# Mutating a nanobody against small nuclear ribonucleoprotein E

The target is small nuclear ribonucleoprotein E from saccharomyceta: MTGRGGGGGGGRRVLLPPINMIFKLLQTNSTVSIWLYEQIAIRIEGKIRGFDEFMNLVIDDAIEVGQVTKTNETETRRPLGRILLKGDNVSLIQSLSG

The starting binder is this nanobody, numbered sequentially: QVQLQESGGGLVQAGGSLRLSCAASGRTSSLQIMGWFRQAPGKEREFVAAISLSVGSSYDADSVKGRFAISRDNAKNTVYLQMNSLKPEDTAVYYCAAARIFTLDFTVESADYWGQGTQVTVSS

Co-folded model of the target and the binder:
Amino acid sequence: MTGRGGGGGGGRRVLLPPINMIFKLLQTNSTVSIWLYEQIAIRIEGKIRGFDEFMNLVIDDAIEVGQVTKTNETETRRPLGRILLKGDNVSLIQSLSG
Amino acid sequence: QVQLQESGGGLVQAGGSLRLSCAASGRTSSLQIMGWFRQAPGKEREFVAAISLSVGSSYDADSVKGRFAISRDNAKNTVYLQMNSLKPEDTAVYYCAAARIFTLDFTVESADYWGQGTQVTVSS
């Protein structure tokens, strides 16, 4: 339960820092879909294995997933292995494990 | 840059306890993980325990599980290793290490910064 707190300081907060969500996904070995800033034709799927203070991400078993478009009627998948994904390029991280 | 300074080592009888400290200074806001490694004479440096600096979760090697506990004081940029039920096999130089990238597989190769080490000697 995320809590129903309001008001300032001292008490439990409704929101956790974004880094806590990244840590949880890493800890639970979750497969994630990562949406890219200003790039909608592809997404990255994989497992988060590391992060730094800028939320740059080390992704293992990374797959480039080409999205269905008017000119491409099927999803495509290209293995990338282990990659570093710069945090500035990430617009959304979605858990696929659940 | 980051500097790490260990303290708290010494001589202790088997079954005893010690608490090691590692103070970080410099650009410490870049750090994501701190931990301890140890090296016995003639052996490779091995992982002991680590703690996430952003979340506070910790993990330790099987050889010390249940006997050692790592913790952090965020206000002092210091991590501690509480060592209980010490055995002669725990005799080693203990090194503090830190990294800018958090991983669950914190290794000698992934560490960015090292302390100079502190000797722990456990007599039988």

All structures and effects described here are computed predictions, unverified by measurement.

## The patch around target F23 and F51

If S57T and F102L went into the starting binder, our first reference, would the complex be more or less stable? Much less stable, by prediction. In the reference, CDR2's S57 rests on target F23, while CDR3's F102 packs against target F23, L26 and F51 and hydrogen-bonds to F51, backbone to backbone. The variant has no reliable pose, but leucine may fill this hydrophobic patch less well than a ring.

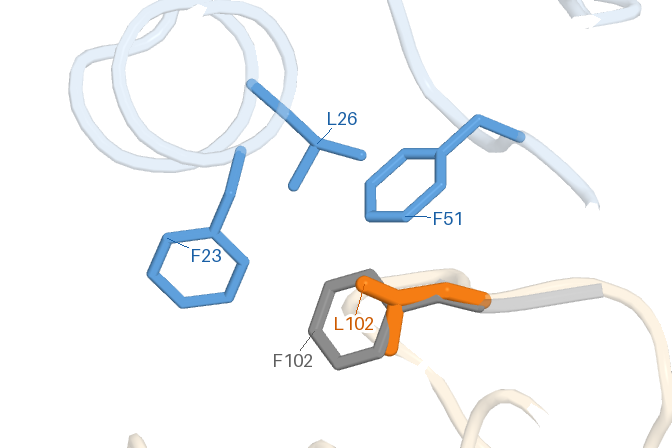
F102L, overlaid on the earlier pose near target F23, L26 and F51, with old side chains gray, new ones orange and target residues blue. Throughout, dashed lines are the polar contacts of just the one model drawn; the discussion ignores those that don't recur across predictions.

What would you expect S30Y and Q32W, both in CDR1, to do to binding? Probably weaken it greatly. Binder Q32 lies against target D52, and S30 grazes target E53. Large rings may suit this acidic edge poorly, though the model cannot place the variant confidently.

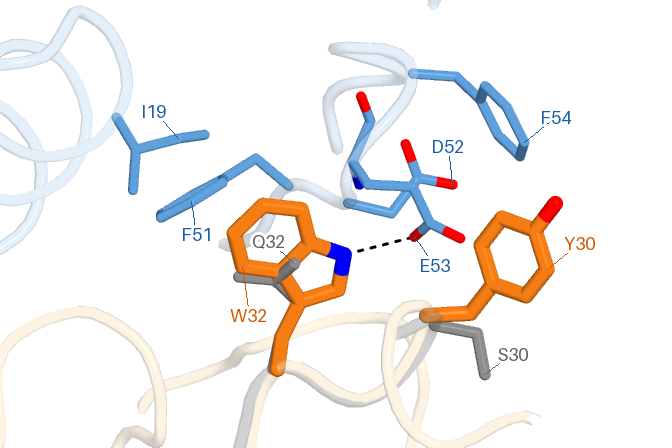
Q32W and S30Y near target F51, D52 and E53.

Stronger or weaker: which describes binding with S29G, Q32R and F102L? Far weaker, the model predicts. Binder S29 only brushes target E53. Arginine at 32 might seem a match for target D52, but the central ring at 102 is removed again, and no dependable pose emerges.

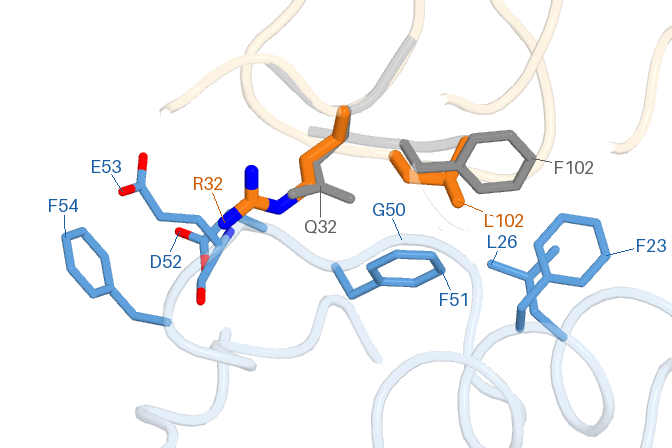
F102L and Q32R, overlaid on the earlier pose near target F23, F51 and D52.

Would the I101M, F102Y variant be a stronger or weaker candidate? Stronger, the prediction suggests, and it becomes the reference. Binder I101 packed on target G50, whereas the longer, flexible methionine also reaches F51 and V58. Tyrosine keeps phenylalanine's packing and backbone hydrogen bond. The wider hydrophobic contact is a plausible cause, although neither mutation is tried alone.

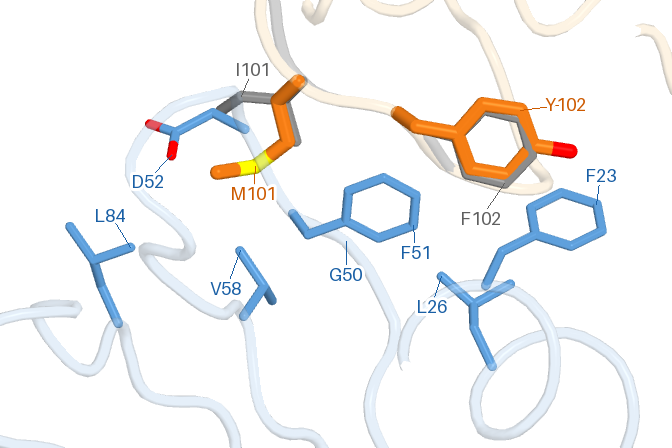
F102Y and I101M near target F23, L26, G50, F51 and V58.

So if I introduce S54I and M101I, does binding go down? Yes, it is predicted to drop steeply. CDR2's S54 skims target I19, and the reversion removes the methionine spanning target G50, F51 and V58. No trustworthy pose results. Since isoleucine at 101 allowed a pose in the starting design, S54I may share the blame.

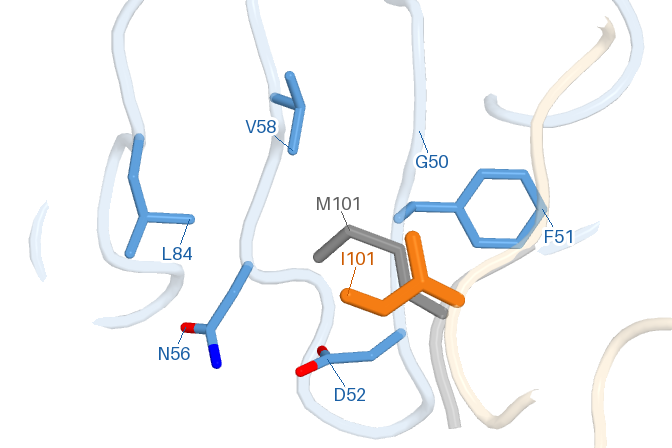
M101I near target G50, F51 and V58.

With S52E, R100I and Y102H in the binder, would the complex be more or less stable? Far less stable in the model, with no convincing pose. Binder S52 lies at the fringe of target F23, and R100 lightly touches target F51, D52 and E53. The mutations put a charge near a hydrophobic surface, remove a positive charge near two acids and shrink the central ring. Any of these could matter.

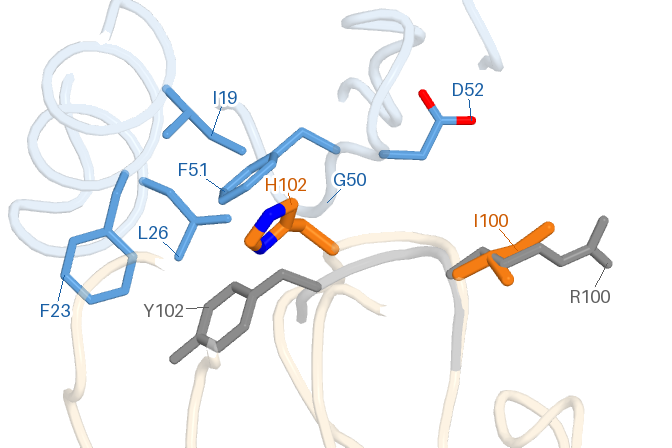
Y102H and R100I, overlaid on the earlier pose near target F23, L26, F51 and D52.

## The target helix and the acidic edge

How would you expect S29G, S54I and L104P to affect binding? They probably weaken it sharply. Binder I54 gains packing on target N20 and F51, but S57 loses target F23. G29 still grazes target E53, and CDR3's P104 rests on target L26 as leucine did. Isoleucine may displace CDR2, or proline may strain CDR3.

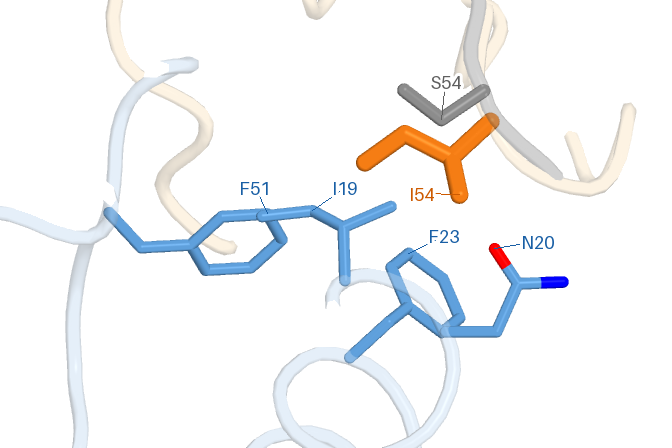
S54I near target I19, N20, F23 and F51.

Pick the word for binding with S54L and R100Q: stronger or weaker? Weaker, as modelled. Binder L54 settles against target I19 and N20, and S57 gains a hydrogen bond to target Q27. Q100 keeps arginine's faint contacts. These gains do not explain the decline, though losing a positive charge near target D52 and E53 might.

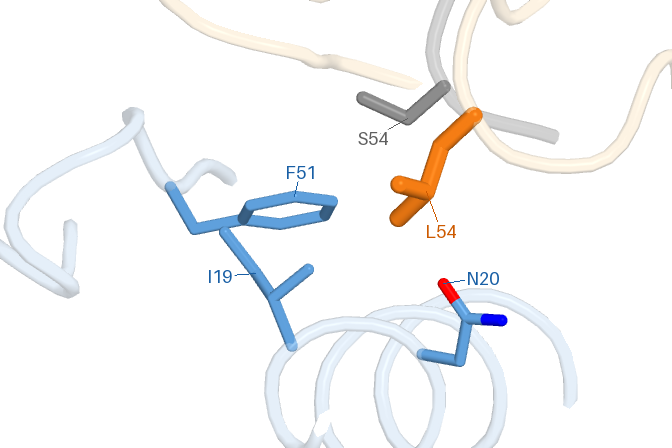
S54L near target I19, N20 and F51.

Do S29F, Q32L and Y102R make a stronger or weaker candidate? A much weaker one, by prediction, and the pose shifts. F29 remains marginal, L32 adds target I19 to its D52 contact, and L104 reaches target Q27. R102 keeps the backbone bond but loses target L26. Binder V55 and S57 leave target F23, and M101 leaves target V58. A charged side chain in the hydrophobic center may unsettle the surrounding packing.

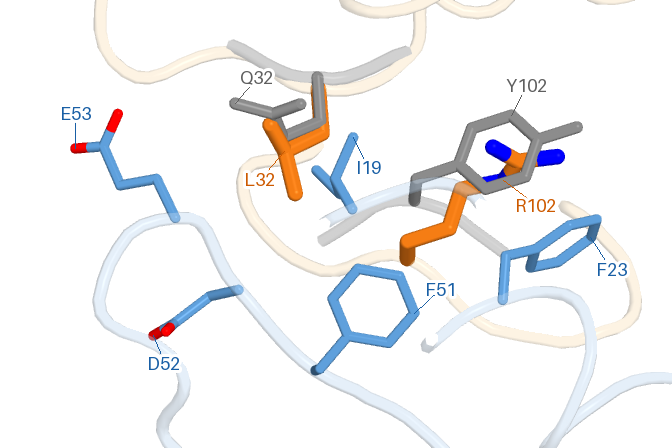
Y102R and Q32L, with the old binder overlaid on the new pose, near target I19, F23, F51 and D52.

If I introduce S57D and Y102W, does binding go down? Yes, the predicted fall is large, and the pose becomes uncertain. Both original residues pack on target F23. Aspartate is a poor partner for that nonpolar ring, and tryptophan may be too bulky for tyrosine's place.

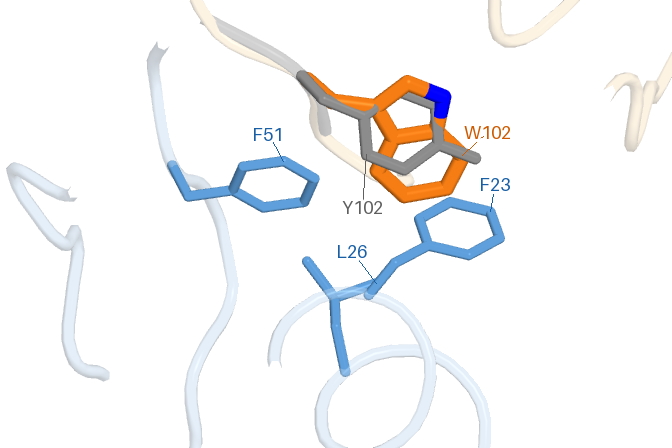
Y102W near target F23, L26 and F51.

Would Q32K and V55L make the complex more or less stable? Much less stable, the model suggests. Binder Q32 sits against target D52, and CDR2's V55 against target F23. Lysine could complement the acid and leucine remains hydrophobic, yet no credible pose appears, leaving the cause unclear.

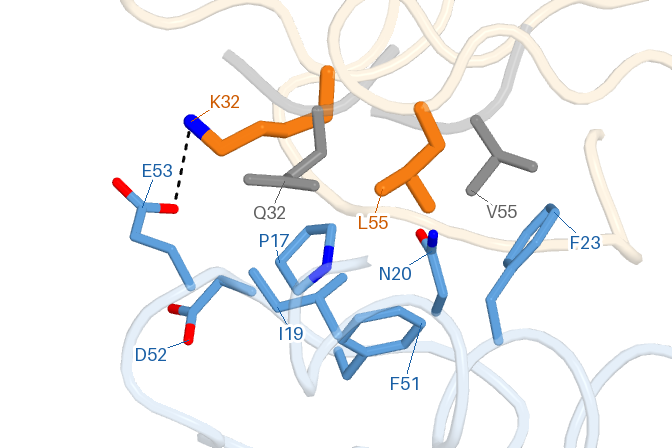
V55L and Q32K near target N20, F23 and D52.

## CDR1 and CDR3 along the helix and strand

What would you expect of S30G and L104N? They probably strengthen binding, and this variant becomes the reference. In the outgoing reference, binder S30 makes a backbone hydrogen bond to target E53, which G30 only grazes. N104 keeps leucine's packing on target L26 and adds a hydrogen bond to Q27. An amide seems well suited to this boundary between nonpolar and polar surface, though glycine may also contribute.

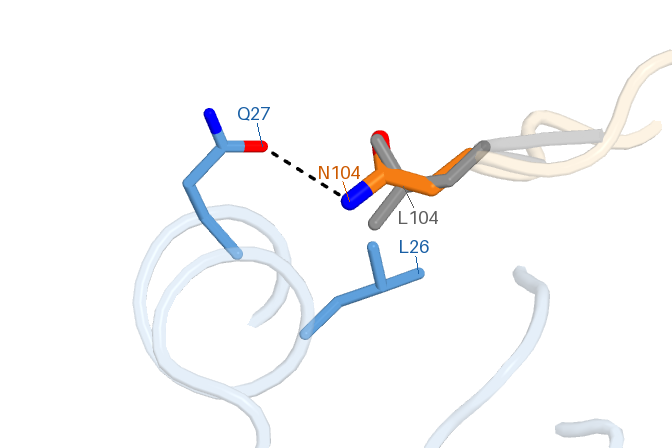
L104N near target L26 and Q27.

Is binding stronger or weaker with S29R and Y102W? It is predicted to be far weaker. Binder R29, like serine, scarcely meets target E53. W102 retains tyrosine's packing partners and backbone bond, and binder S52 gains packing on target F23. The contacts alone do not account for the loss.

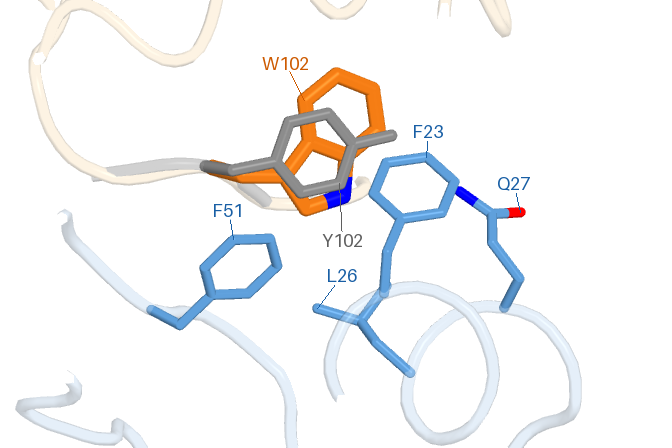
Y102W near target F23, L26, Q27 and F51.

Would S29E with M101Y give a stronger or weaker candidate? A weaker one, as computed. Binder Y101 covers target G50, F51 and V58 just as methionine does, and E29 stays at the margin of target E53. A rigid ring may fit less comfortably, or the two glutamates may repel.

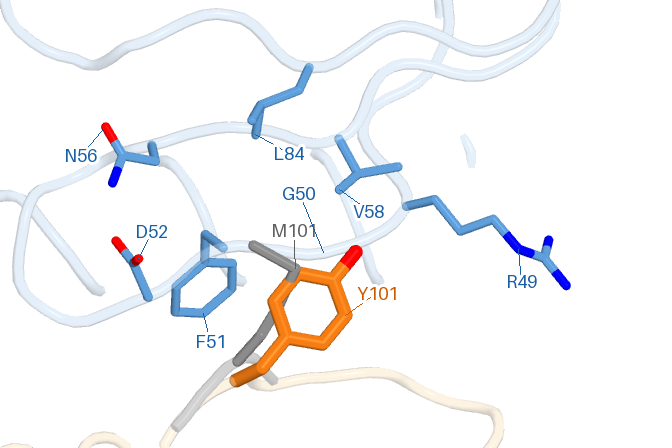
M101Y near target G50, F51 and V58.

## CDR2 beside target F23 and Q27

So if I introduce I33L, S57F and E109R, does binding go down? No, it is predicted to rise, and the variant becomes the reference. Binder F57 packs on target F23 and Q27, where serine reached only F23. The broader aromatic surface is a likely contributor. Positions 33 in CDR1 and 109 in CDR3 make no lasting target contact before or after, but could act indirectly.

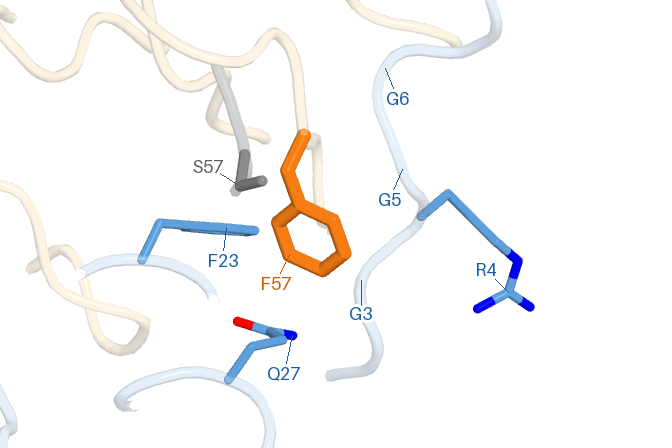
S57F near target F23 and Q27.

If S54A, F57W and Y59D went in, would the complex be more or less stable? Less stable, by prediction. Binder W57 keeps target F23 but loses Q27. A54 gives up serine's light touch on target I19 while still brushing N20, and CDR2's position 59 has no steady target contact either way. The larger ring may fit the helix less well, though its effect is not isolated.

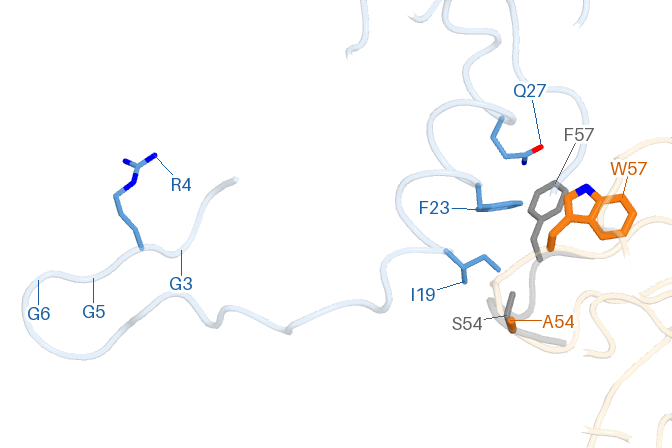
F57W and S54A near target I19, F23 and Q27.

What would you expect S29R, F57H and Y59W to do to binding? Probably little or nothing, so the reference stays. Binder H57 holds target F23 and loses Q27, while R100 gains a salt bridge to target E53, perhaps in compensation. R29 remains peripheral, and W59 makes no lasting contact. Because S29R is tolerated here, Y102W looks the likelier cause of their earlier joint loss.

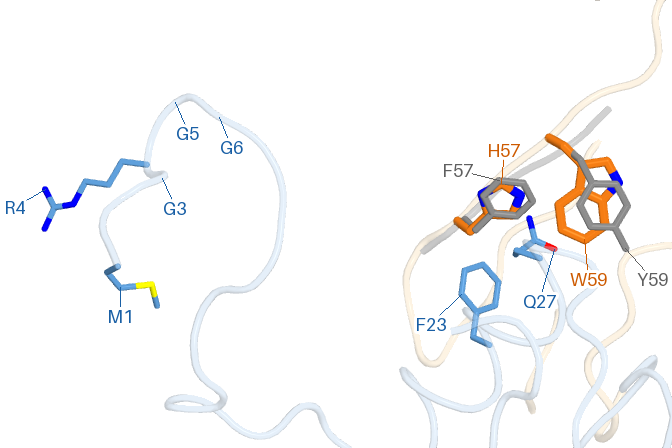
F57H and Y59W near target F23 and Q27.

## What the target asks of a binder

The best design carries S30G, I33L, S57F, I101M, F102Y, L104N and E109R: QVQLQESGGGLVQAGGSLRLSCAASGRTSGLQLMGWFRQAPGKEREFVAAISLSVGFSYDADSVKGRFAISRDNAKNTVYLQMNSLKPEDTAVYYCAAARMYTNDFTVRSADYWGQGTQVTVSS

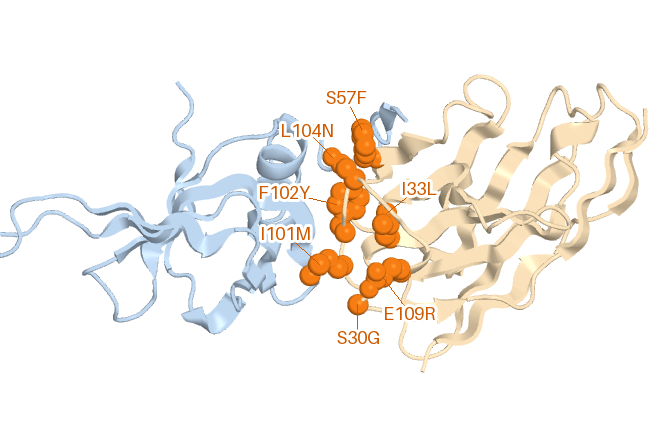
The whole final complex, with the target pale blue, the binder pale orange and side chains that differ from the start as orange spheres.

This design is predicted to bind far better than the start, with moderate confidence in its interface. Every trial combines mutations, so individual preferences remain inferences.

The predictions favor tyrosine or phenylalanine at binder 102, packed against target F23, L26 and F51 and bonded to the F51 backbone. Beside it, they favor a flexible, hydrophobic methionine at 101 across target G50, F51 and V58, and an asparagine at 104 that touches target L26 and hydrogen-bonds to Q27. In CDR2, they favor valine at 55 against target N20 and F23, and phenylalanine at 57 across F23 and Q27, where histidine may also serve. Binder Q32, against target D52, and R100, near the same acidic edge, seem worth keeping.

They disfavor leucine, histidine, arginine or tryptophan at 102, bulky aliphatic residues at 54, and acidic residues facing target F23. Added contacts do not reliably improve predicted binding, especially when packing on F23 is lost.